Side-chain changes in a minibinder for an IrrE N-terminal-like domain

The target is an IrrE N-terminal-like domain-containing protein from a Clostridiales bacterium.

Target sequence: MTVLAEMYETAYLNDIVVDCVKLHKTASLSLMDDDGDCFIALDPYRLGSEQNEVLQIAHELGHCMTGSFYNRYSSLNCISQKEYRADKWAVHKLIPFSELQRAFSEGVVDRWELAERFAVTEAFMETALHVYRREGLLRD

Starting minibinder: MLKEELKKLFKKYPDEVVEYIIEYALNHNLDELHKIFDELIEKYPGLEIAADRAIFIYLKHKRKK

In silico complex, binder last:
């Protein structure tokens, strides 16, 4: 099963509806309604690649799975905390720490090499390393 | 309710714009709603942020009916 299929399966198993729809600014959005149901919208035109589709779904699933939503009245600190929690979920899902450690033990240590190994962007790998450093699992 | 959610979302815009959006969301399909947002974004820079949220709310409400 592909990572992309795993992302859609995760949504399905958690009763999270994913819609493919045109968006005017972003490639993806998520929303939790008053009943606690979560929804994800993806714009196929803006996603650009299967790799980016995986990363966008994982990020939005992170919002849904952790309840990390905010509104226009939220402070910048609150927004930052909510985005971090969503990113942390996506990182743990796509780059499990044990697999990161295994890559290190095999001599894969540069950001570009790690990104290639895990089939993610270098930007996402940078986020992953930040998450694990913040969790105290990696040293600066 | 869809109408009330849209009123909140677009409250900083003129009332006639808000009623135009609501009329399309209640009585027209998604393609037609996209078209009016394409037009409104030209007139009101920044409206695209609210438009994406509105599309999402619209789809959620159509699904629950």
């Amino acid at each position: 099963m592909t990572v992309l299929a795993e992302m859609y399966e995760t949504a399905y198993l958690n009763d999270i509806v994913v819609d493919c729809v045109k968006l005017h600014k972003t490639a993806s959005l998520s929303l939790m309604d008053d009943d606690g149901d979560c929804f994800i919208a993806l714009d196929p035109y803006r996603l650009g690649s299967e790799q980016n589709e995986v990363l966008q779904i994982a990020h939005e699933l992170g919002h849904c799975m952790t309840g990390s939503f905010y509104n226009r009245y939220s402070s910048l600190n609150c927004i930052s905390q909510k985005e971090y929690r969503a990113d942390k979920w996506a990182v743990h899902k796509l780059i499990p720490f044990s697999e990161l450690q295994r890559a290190f033990s095999e001599g894969v240590v540069d950001r570009w090499e790690l990104a290639e190994r895990f089939a993610v962007t270098e930007a996402f790998m940078e986020t992953a390393l930040h998450v694990y450093r913040r969790e105290g699992l990696l040293r600066d | 309710m869809l109408k009330e959610e849209l009123k909140k979302l677009f409250k900083k815009y003129p009332d006639e714009v808000v009623e135009y959006i609501i009329e399309y969301a209640l009585n027209h399909n998604l393609d037609e709603l996209h078209k009016i947002f394409d037009e409104l974004i030209e007139k009101y820079p920044g409206l695209e942020i609210a438009a994406d949220r509105a599309i999402f709310i619209y789809l959620k409400h159509k699904r629950k009916k």

Every structure and outcome described here is a computed prediction, and none has been measured in an experiment.

Q: Could Ile41Leu/Lys64Glu cost the starting binder some of its predicted grip on the target?

A: Yes, the modelled grip loosens, and the starting design remains the baseline, the best so far. Binder Ile41, in helix 3, rests against target His24, while Lys64, in helix 4, forms salt bridges with target Asp33, Asp35 and Asp37. The mutant has no reliable placement. Glutamate facing these acids probably causes repulsion, though leucine may also contribute.

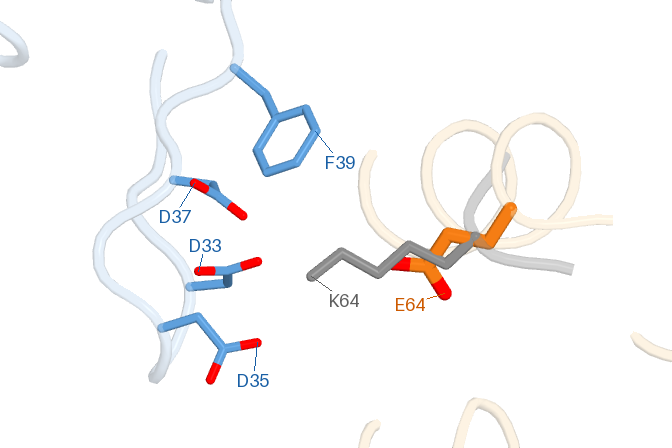
Lys64Glu near target Asp33, Asp35, Asp37 and Phe39, with the old side chain gray, the new one orange and target residues blue. Throughout, dashed lines are the polar contacts of just the one model drawn; the text goes by what most predictions agree on, which may be fewer bonds.

Q: Does the Lys11Ser/Ile57Gln mutant weaken or strengthen the modelled association with the target?

A: It strengthens the predicted association and becomes the baseline. Binder Lys11, in a loop, sits near the like-charged target Arg72, whereas serine makes no consistent contact here. Position 57, in helix 4, only grazes target Leu31 before and after. Binder His34 gains a hydrogen bond to target His24, and binder Asp52 loses one. Relief of charge repulsion is plausible, but neither substitution is tested alone.

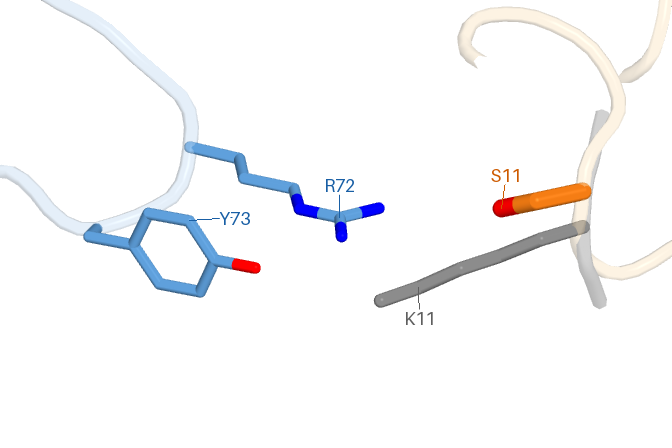
Lys11Ser beside target Arg72 and Tyr73.

Q: What does Arg63Lys do to the predicted strength of the complex?

A: It weakens the modelled complex, so the baseline stands. Binder Arg63, in helix 4, lies against target Val17 and forms a salt bridge with Asp19. Lysine keeps the charge, yet the mutant cannot be placed with confidence. Arginine's longer reach and broad, flat tip probably matter.

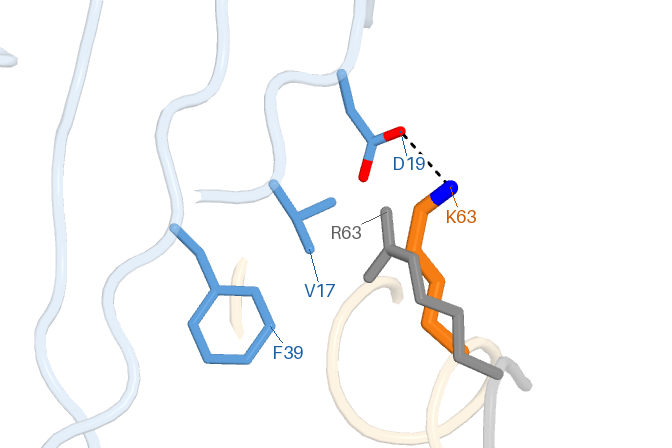
Arg63Lys with target Val17, Asp19 and Phe39.

Q: If we introduce Glu48Tyr/Arg53Pro/Lys60Glu, should we expect the binder to improve?

A: No, expect a steep decline, and the baseline stays. These helix 4 positions all touch the target: Glu48 at His24 and Lys25, Arg53 at Leu29, and Lys60 at Phe39 and, through a salt bridge, Asp33. No dependable pose remains. Proline could disrupt the helix and Glu60 could repel Asp33, but the effects cannot be separated.

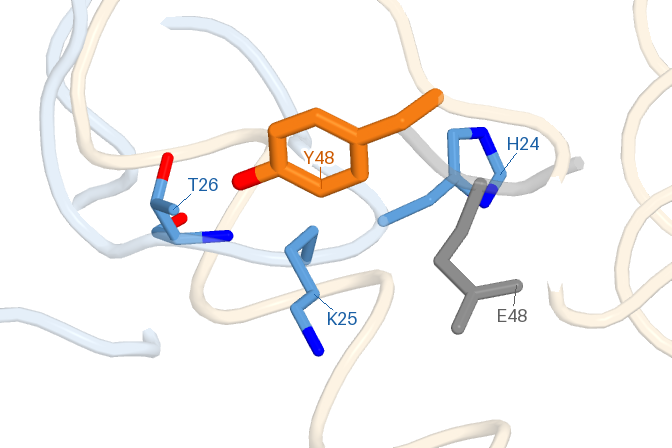
Glu48Tyr, overlaid on the baseline pose, with target His24, Lys25 and Thr26.

Q: Could Asp52Phe/Lys60Ala cost the binder some of its modelled grip?

A: Yes, the predicted grip loosens greatly, and the mutant is dropped. Binder Asp52, in helix 4, nestles against target Leu23 and His24 and hydrogen-bonds to the backbone of the His24, Lys25 and Thr26 loop. Phenylalanine cannot make those bonds, and alanine at 60 cannot form the Asp33 salt bridge. Either loss might explain why the binder finds no settled position.

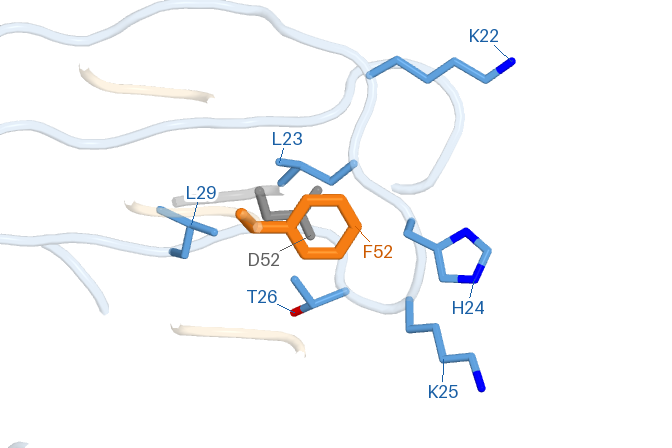
Asp52Phe beside target Leu23, His24, Lys25 and Thr26.

Q: Does Leu30Arg/Lys60Leu/Arg63Tyr weaken or strengthen the predicted association?

A: It weakens the computed association, leaving the baseline in place. Binder Leu30, in helix 3, only brushes target Val21, but Lys60 and Arg63 pair with target Asp33 and Asp19. Their replacements are uncharged, and the mutant's placement is uncertain. Losing Arg63 is a reasonable suspect, since even lysine serves poorly there.

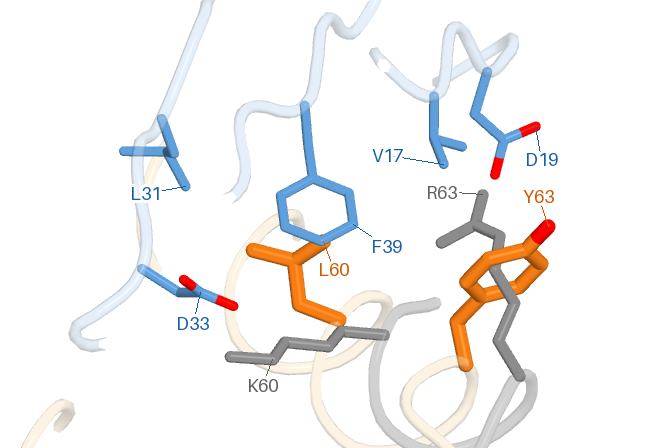
Arg63Tyr and Lys60Leu with target Val17, Asp19, Leu31, Asp33 and Phe39.

Q: What does Asp52Met/Phe56Val do to the modelled strength of the complex?

A: It sharply weakens the predicted complex, and the baseline holds. Methionine cannot reproduce the hydrogen bonds from binder Asp52 to the target loop. Binder Phe56, a helical turn away, covers a largely hydrophobic strand surface: target Leu29, Ser30, Leu31, Phe39, Ile40 and Ala41. Valine is much smaller, but with both changed and no trustworthy pose, its share is unknown.

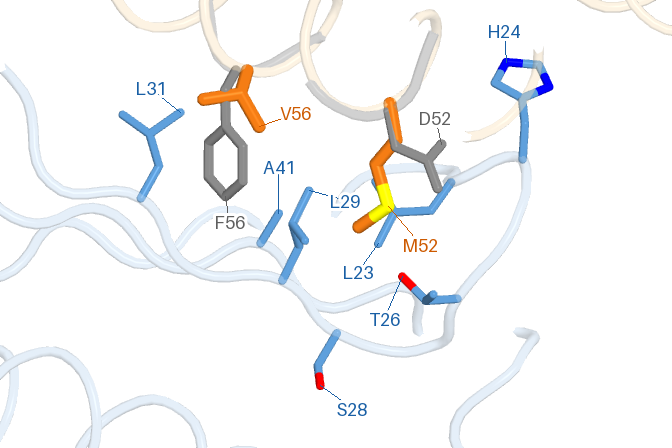
Asp52Met and Phe56Val, overlaid on the baseline pose, with target Leu23, His24, Thr26, Leu29, Leu31 and Ala41.

Q: If we introduce Phe56Thr, should we expect the binder to improve?

A: No, expect no meaningful change, and the baseline is kept. Threonine still touches target Leu29, Leu31, Phe39 and Ala41, though not Ser30 or Ile40. The binder shifts, and its His34, Phe37 and Glu48 lose their contacts with target His24. An aromatic ring thus appears dispensable at 56, which points toward Asp52Met as the likelier problem in the previous mutant.

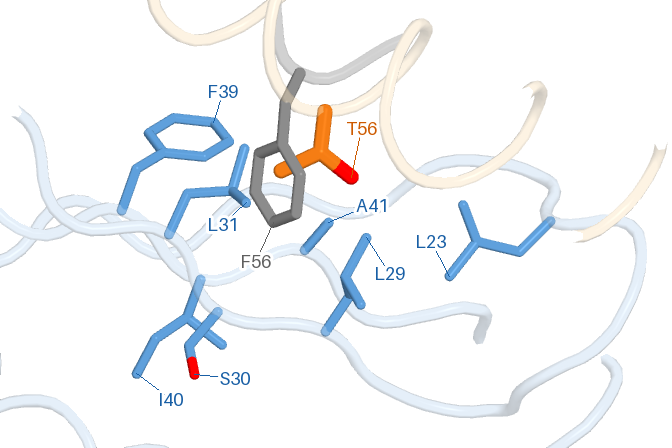
Phe56Thr over target Leu29, Ser30, Leu31, Phe39, Ile40 and Ala41.

Q: Could Phe37Tyr/Ile41Glu cost the binder some of its predicted grip?

A: Yes, the modelled grip loosens severely, so neither substitution is kept. Binder Phe37 and Ile41, on successive turns of helix 3, both press against target His24. The mutant yields no credible arrangement. Adding a hydroxyl and a charge to this nonpolar surface may spoil its fit around the histidine ring.

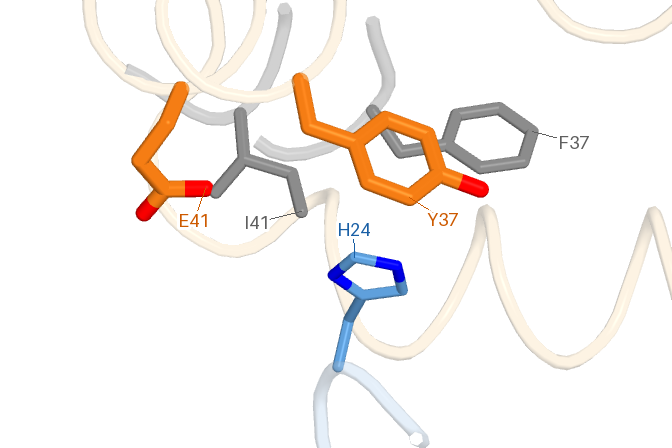
Phe37Tyr and Ile41Glu, overlaid on the baseline pose, around target His24.

Q: Does Glu48Asp weaken or strengthen the modelled association?

A: It strengthens the predicted association and enters the baseline. Binder residue 48 touches target His24 and Lys25 both before and after, so the contacts do not explain the gain. Perhaps the shorter, less flexible acid sits more easily beside this loop.

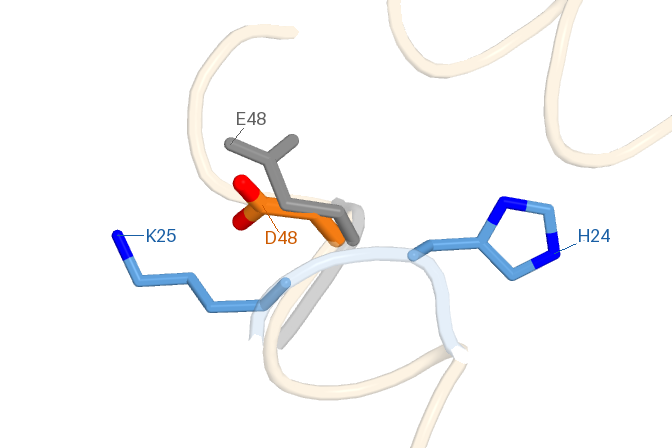
Glu48Asp next to target His24 and Lys25.

Q: What does Ile55Met do to the predicted strength of the complex?

A: It greatly weakens the modelled complex and is discarded. Binder Ile55, in helix 4, leans on target Val21, whereas the methionine mutant has no reliable pose. Both side chains are hydrophobic, so shape is the likely issue: a long, flexible chain may fit poorly where a compact, branched one sits.

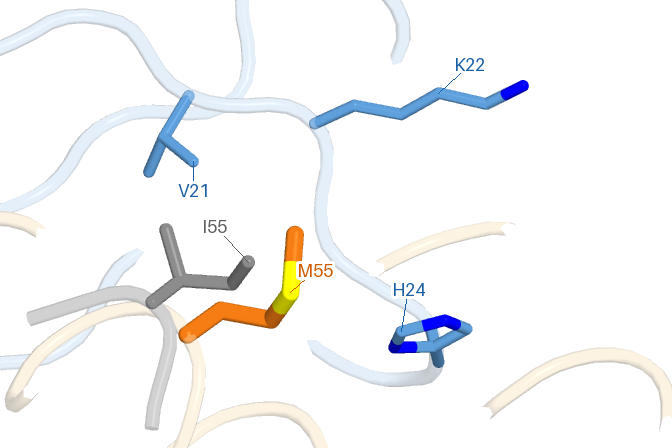
Ile55Met near target Val21, Lys22 and His24.

Q: If we introduce Phe56Ile, should we expect the binder to improve?

A: Yes, a large improvement is expected, and this mutant becomes the baseline. Isoleucine contacts target Leu29, Leu31, Phe39 and Ala41, giving up Ser30 and Ile40 in this model. Threonine touches the same residues without a gain, so the contacts alone cannot account for the result. Isoleucine may suit this surface by being less bulky than phenylalanine and more hydrophobic than threonine.

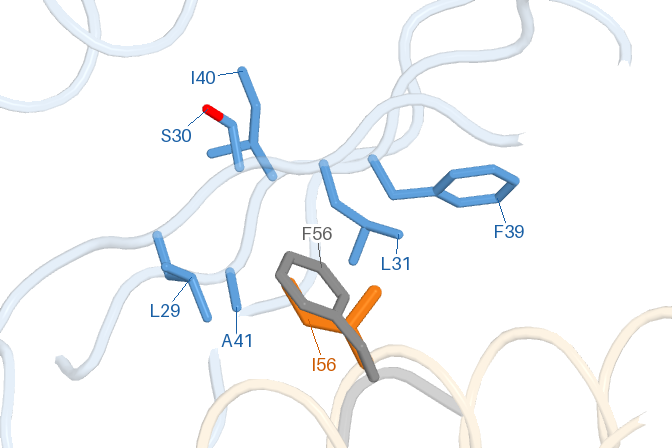
Phe56Ile over target Leu29, Ser30, Leu31, Phe39, Ile40 and Ala41.

Q: Could Ser11Lys/Ala51Ser/Lys60Tyr cost the binder some of its modelled grip?

A: Yes, the predicted grip loosens drastically, and the baseline is unchanged. Binder Ser11 by now hydrogen-bonds to target Arg72, and lysine would restore a like charge there. Serine makes binder position 51, against target His24, more polar, while tyrosine at 60 trades the Asp33 salt bridge for bulk. With the pose unresolved, no single cause stands out.

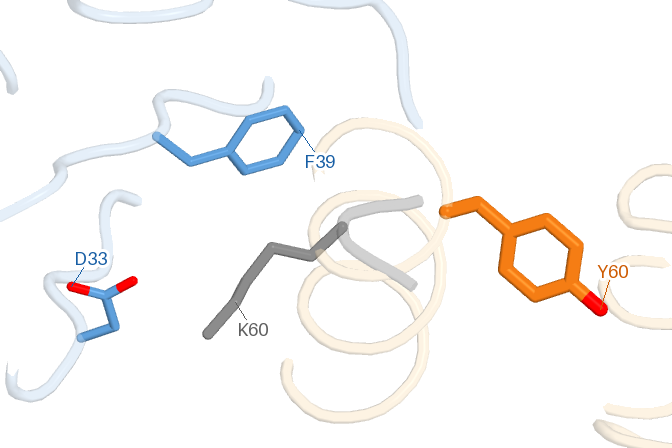
Lys60Tyr beside target Asp33 and Phe39.

Q: Does Phe37His/Asp48Arg/Asp52Asn weaken or strengthen the predicted association?

A: It weakens the computed association by a wide margin, so the baseline stays. All these binder positions touch target His24, and Asp52 also hydrogen-bonds to the loop backbone and to Thr26. The mutant cannot be confidently placed. Asparagine probably accepts those bonds less well, arginine may repel target Lys25, and histidine makes position 37 more polar.

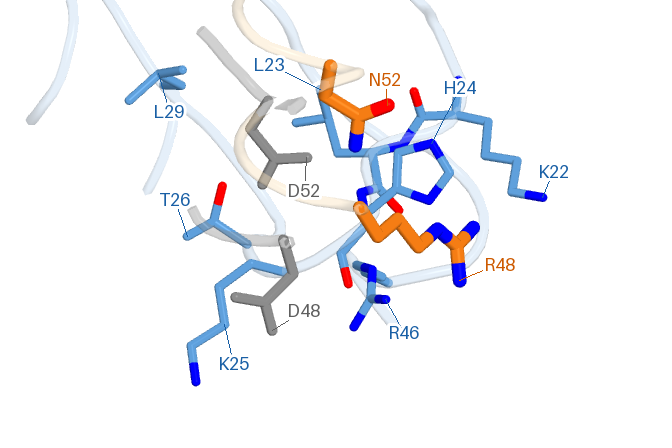
Asp52Asn and Asp48Arg, overlaid on the baseline pose, with target Leu23, His24, Lys25 and Thr26.

Q: What does His34Asn/Ile41Val/Lys60Ala do to the modelled strength of the complex?

A: It strengthens the predicted complex, and all three substitutions join the baseline. Binder Asn34, in helix 3, keeps the hydrogen bond to target His24 but leaves Lys22. Val41 still meets His24, and Ala60 touches Phe39 without the Asp33 salt bridge.

Elsewhere, binder Lys8 gains a backbone hydrogen bond with target Arg72, Leu30 settles against Val21, and Ile56 reaches Ser30. Binder Asp38 loses its hydrogen bond to His24, and Ile55 leaves Val21. No substitution can take sole credit, but Lys60 is evidently dispensable here, suggesting that Asp52Phe drove the earlier Asp52Phe/Lys60Ala decline.

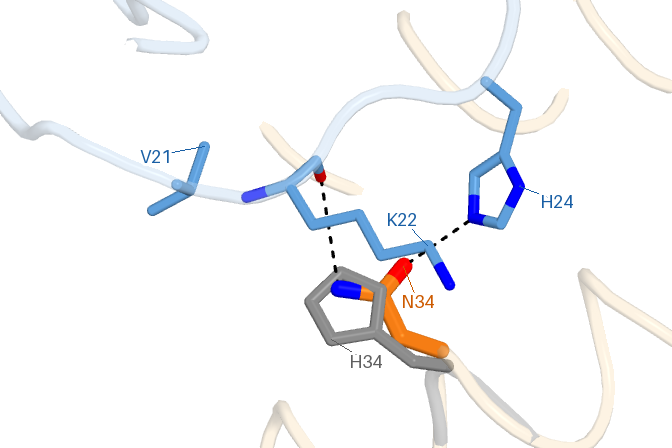
His34Asn with target Val21, Lys22 and His24.

Q: If we introduce Val18Ile/Asn34Gln/Ile55Val, should we expect the binder to improve?

A: No, expect much the same binding, so the baseline is retained. Binder position 18, in helix 2, makes no lasting target contact either way. Gln34 keeps the His24 hydrogen bond and adds one to the backbone of target Lys22. Val55 touches target Val21 as well as Leu23, while binder Leu30 loses Val21. These small exchanges may cancel out.

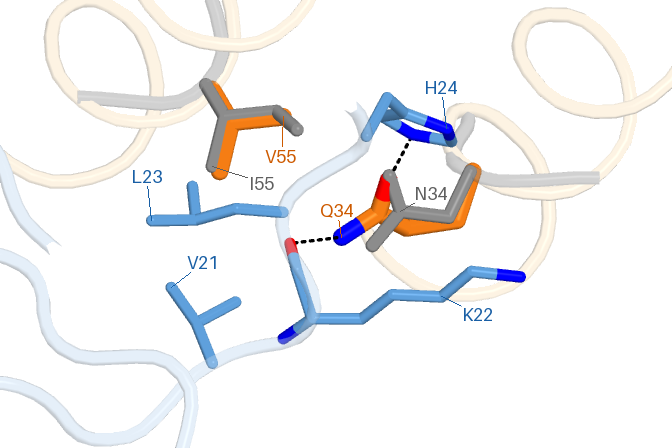
Ile55Val and Asn34Gln with target Val21, Lys22, Leu23 and His24.

The best design overall carries Lys11Ser/His34Asn/Ile41Val/Glu48Asp/Phe56Ile/Ile57Gln/Lys60Ala. It is predicted to bind far better than the starting design, with a confidently modelled interface.

Final minibinder: MLKEELKKLFSKYPDEVVEYIIEYALNHNLDELNKIFDELVEKYPGLDIAADRAIIQYLAHKRKK

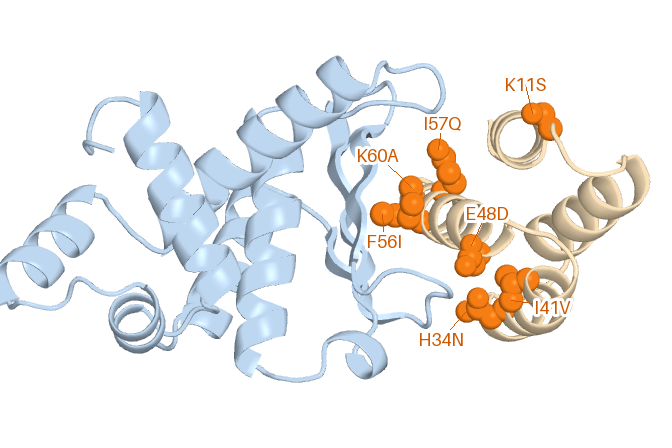
The final complex, with the target pale blue, the binder pale orange and side chains that differ from the start as orange spheres.

Around the target's His24 loop, the predictions favor binder Asp52 to bond with the backbone, a short acid at 48, a hydrogen-bonding partner at 34, and nonpolar Phe37, Val41 and Ala51. Every mutant replacing Asp52 fares far worse, though each carries other substitutions too.

Along the target's strands, they favor isoleucine at binder position 56 and a compact, branched side chain at 55, while alanine suffices at 60. Charge is best matched with binder Arg63 at target Asp19, Lys64 at Asp33, Asp35 and Asp37, and Asp38 at Lys22.

The clearest substitutions to avoid are methionine at 55 and lysine at 63. Combined mutants also argue, less firmly, against acids at 41, 60 or 64, positive charge at 11 or 48, and proline within helix 4.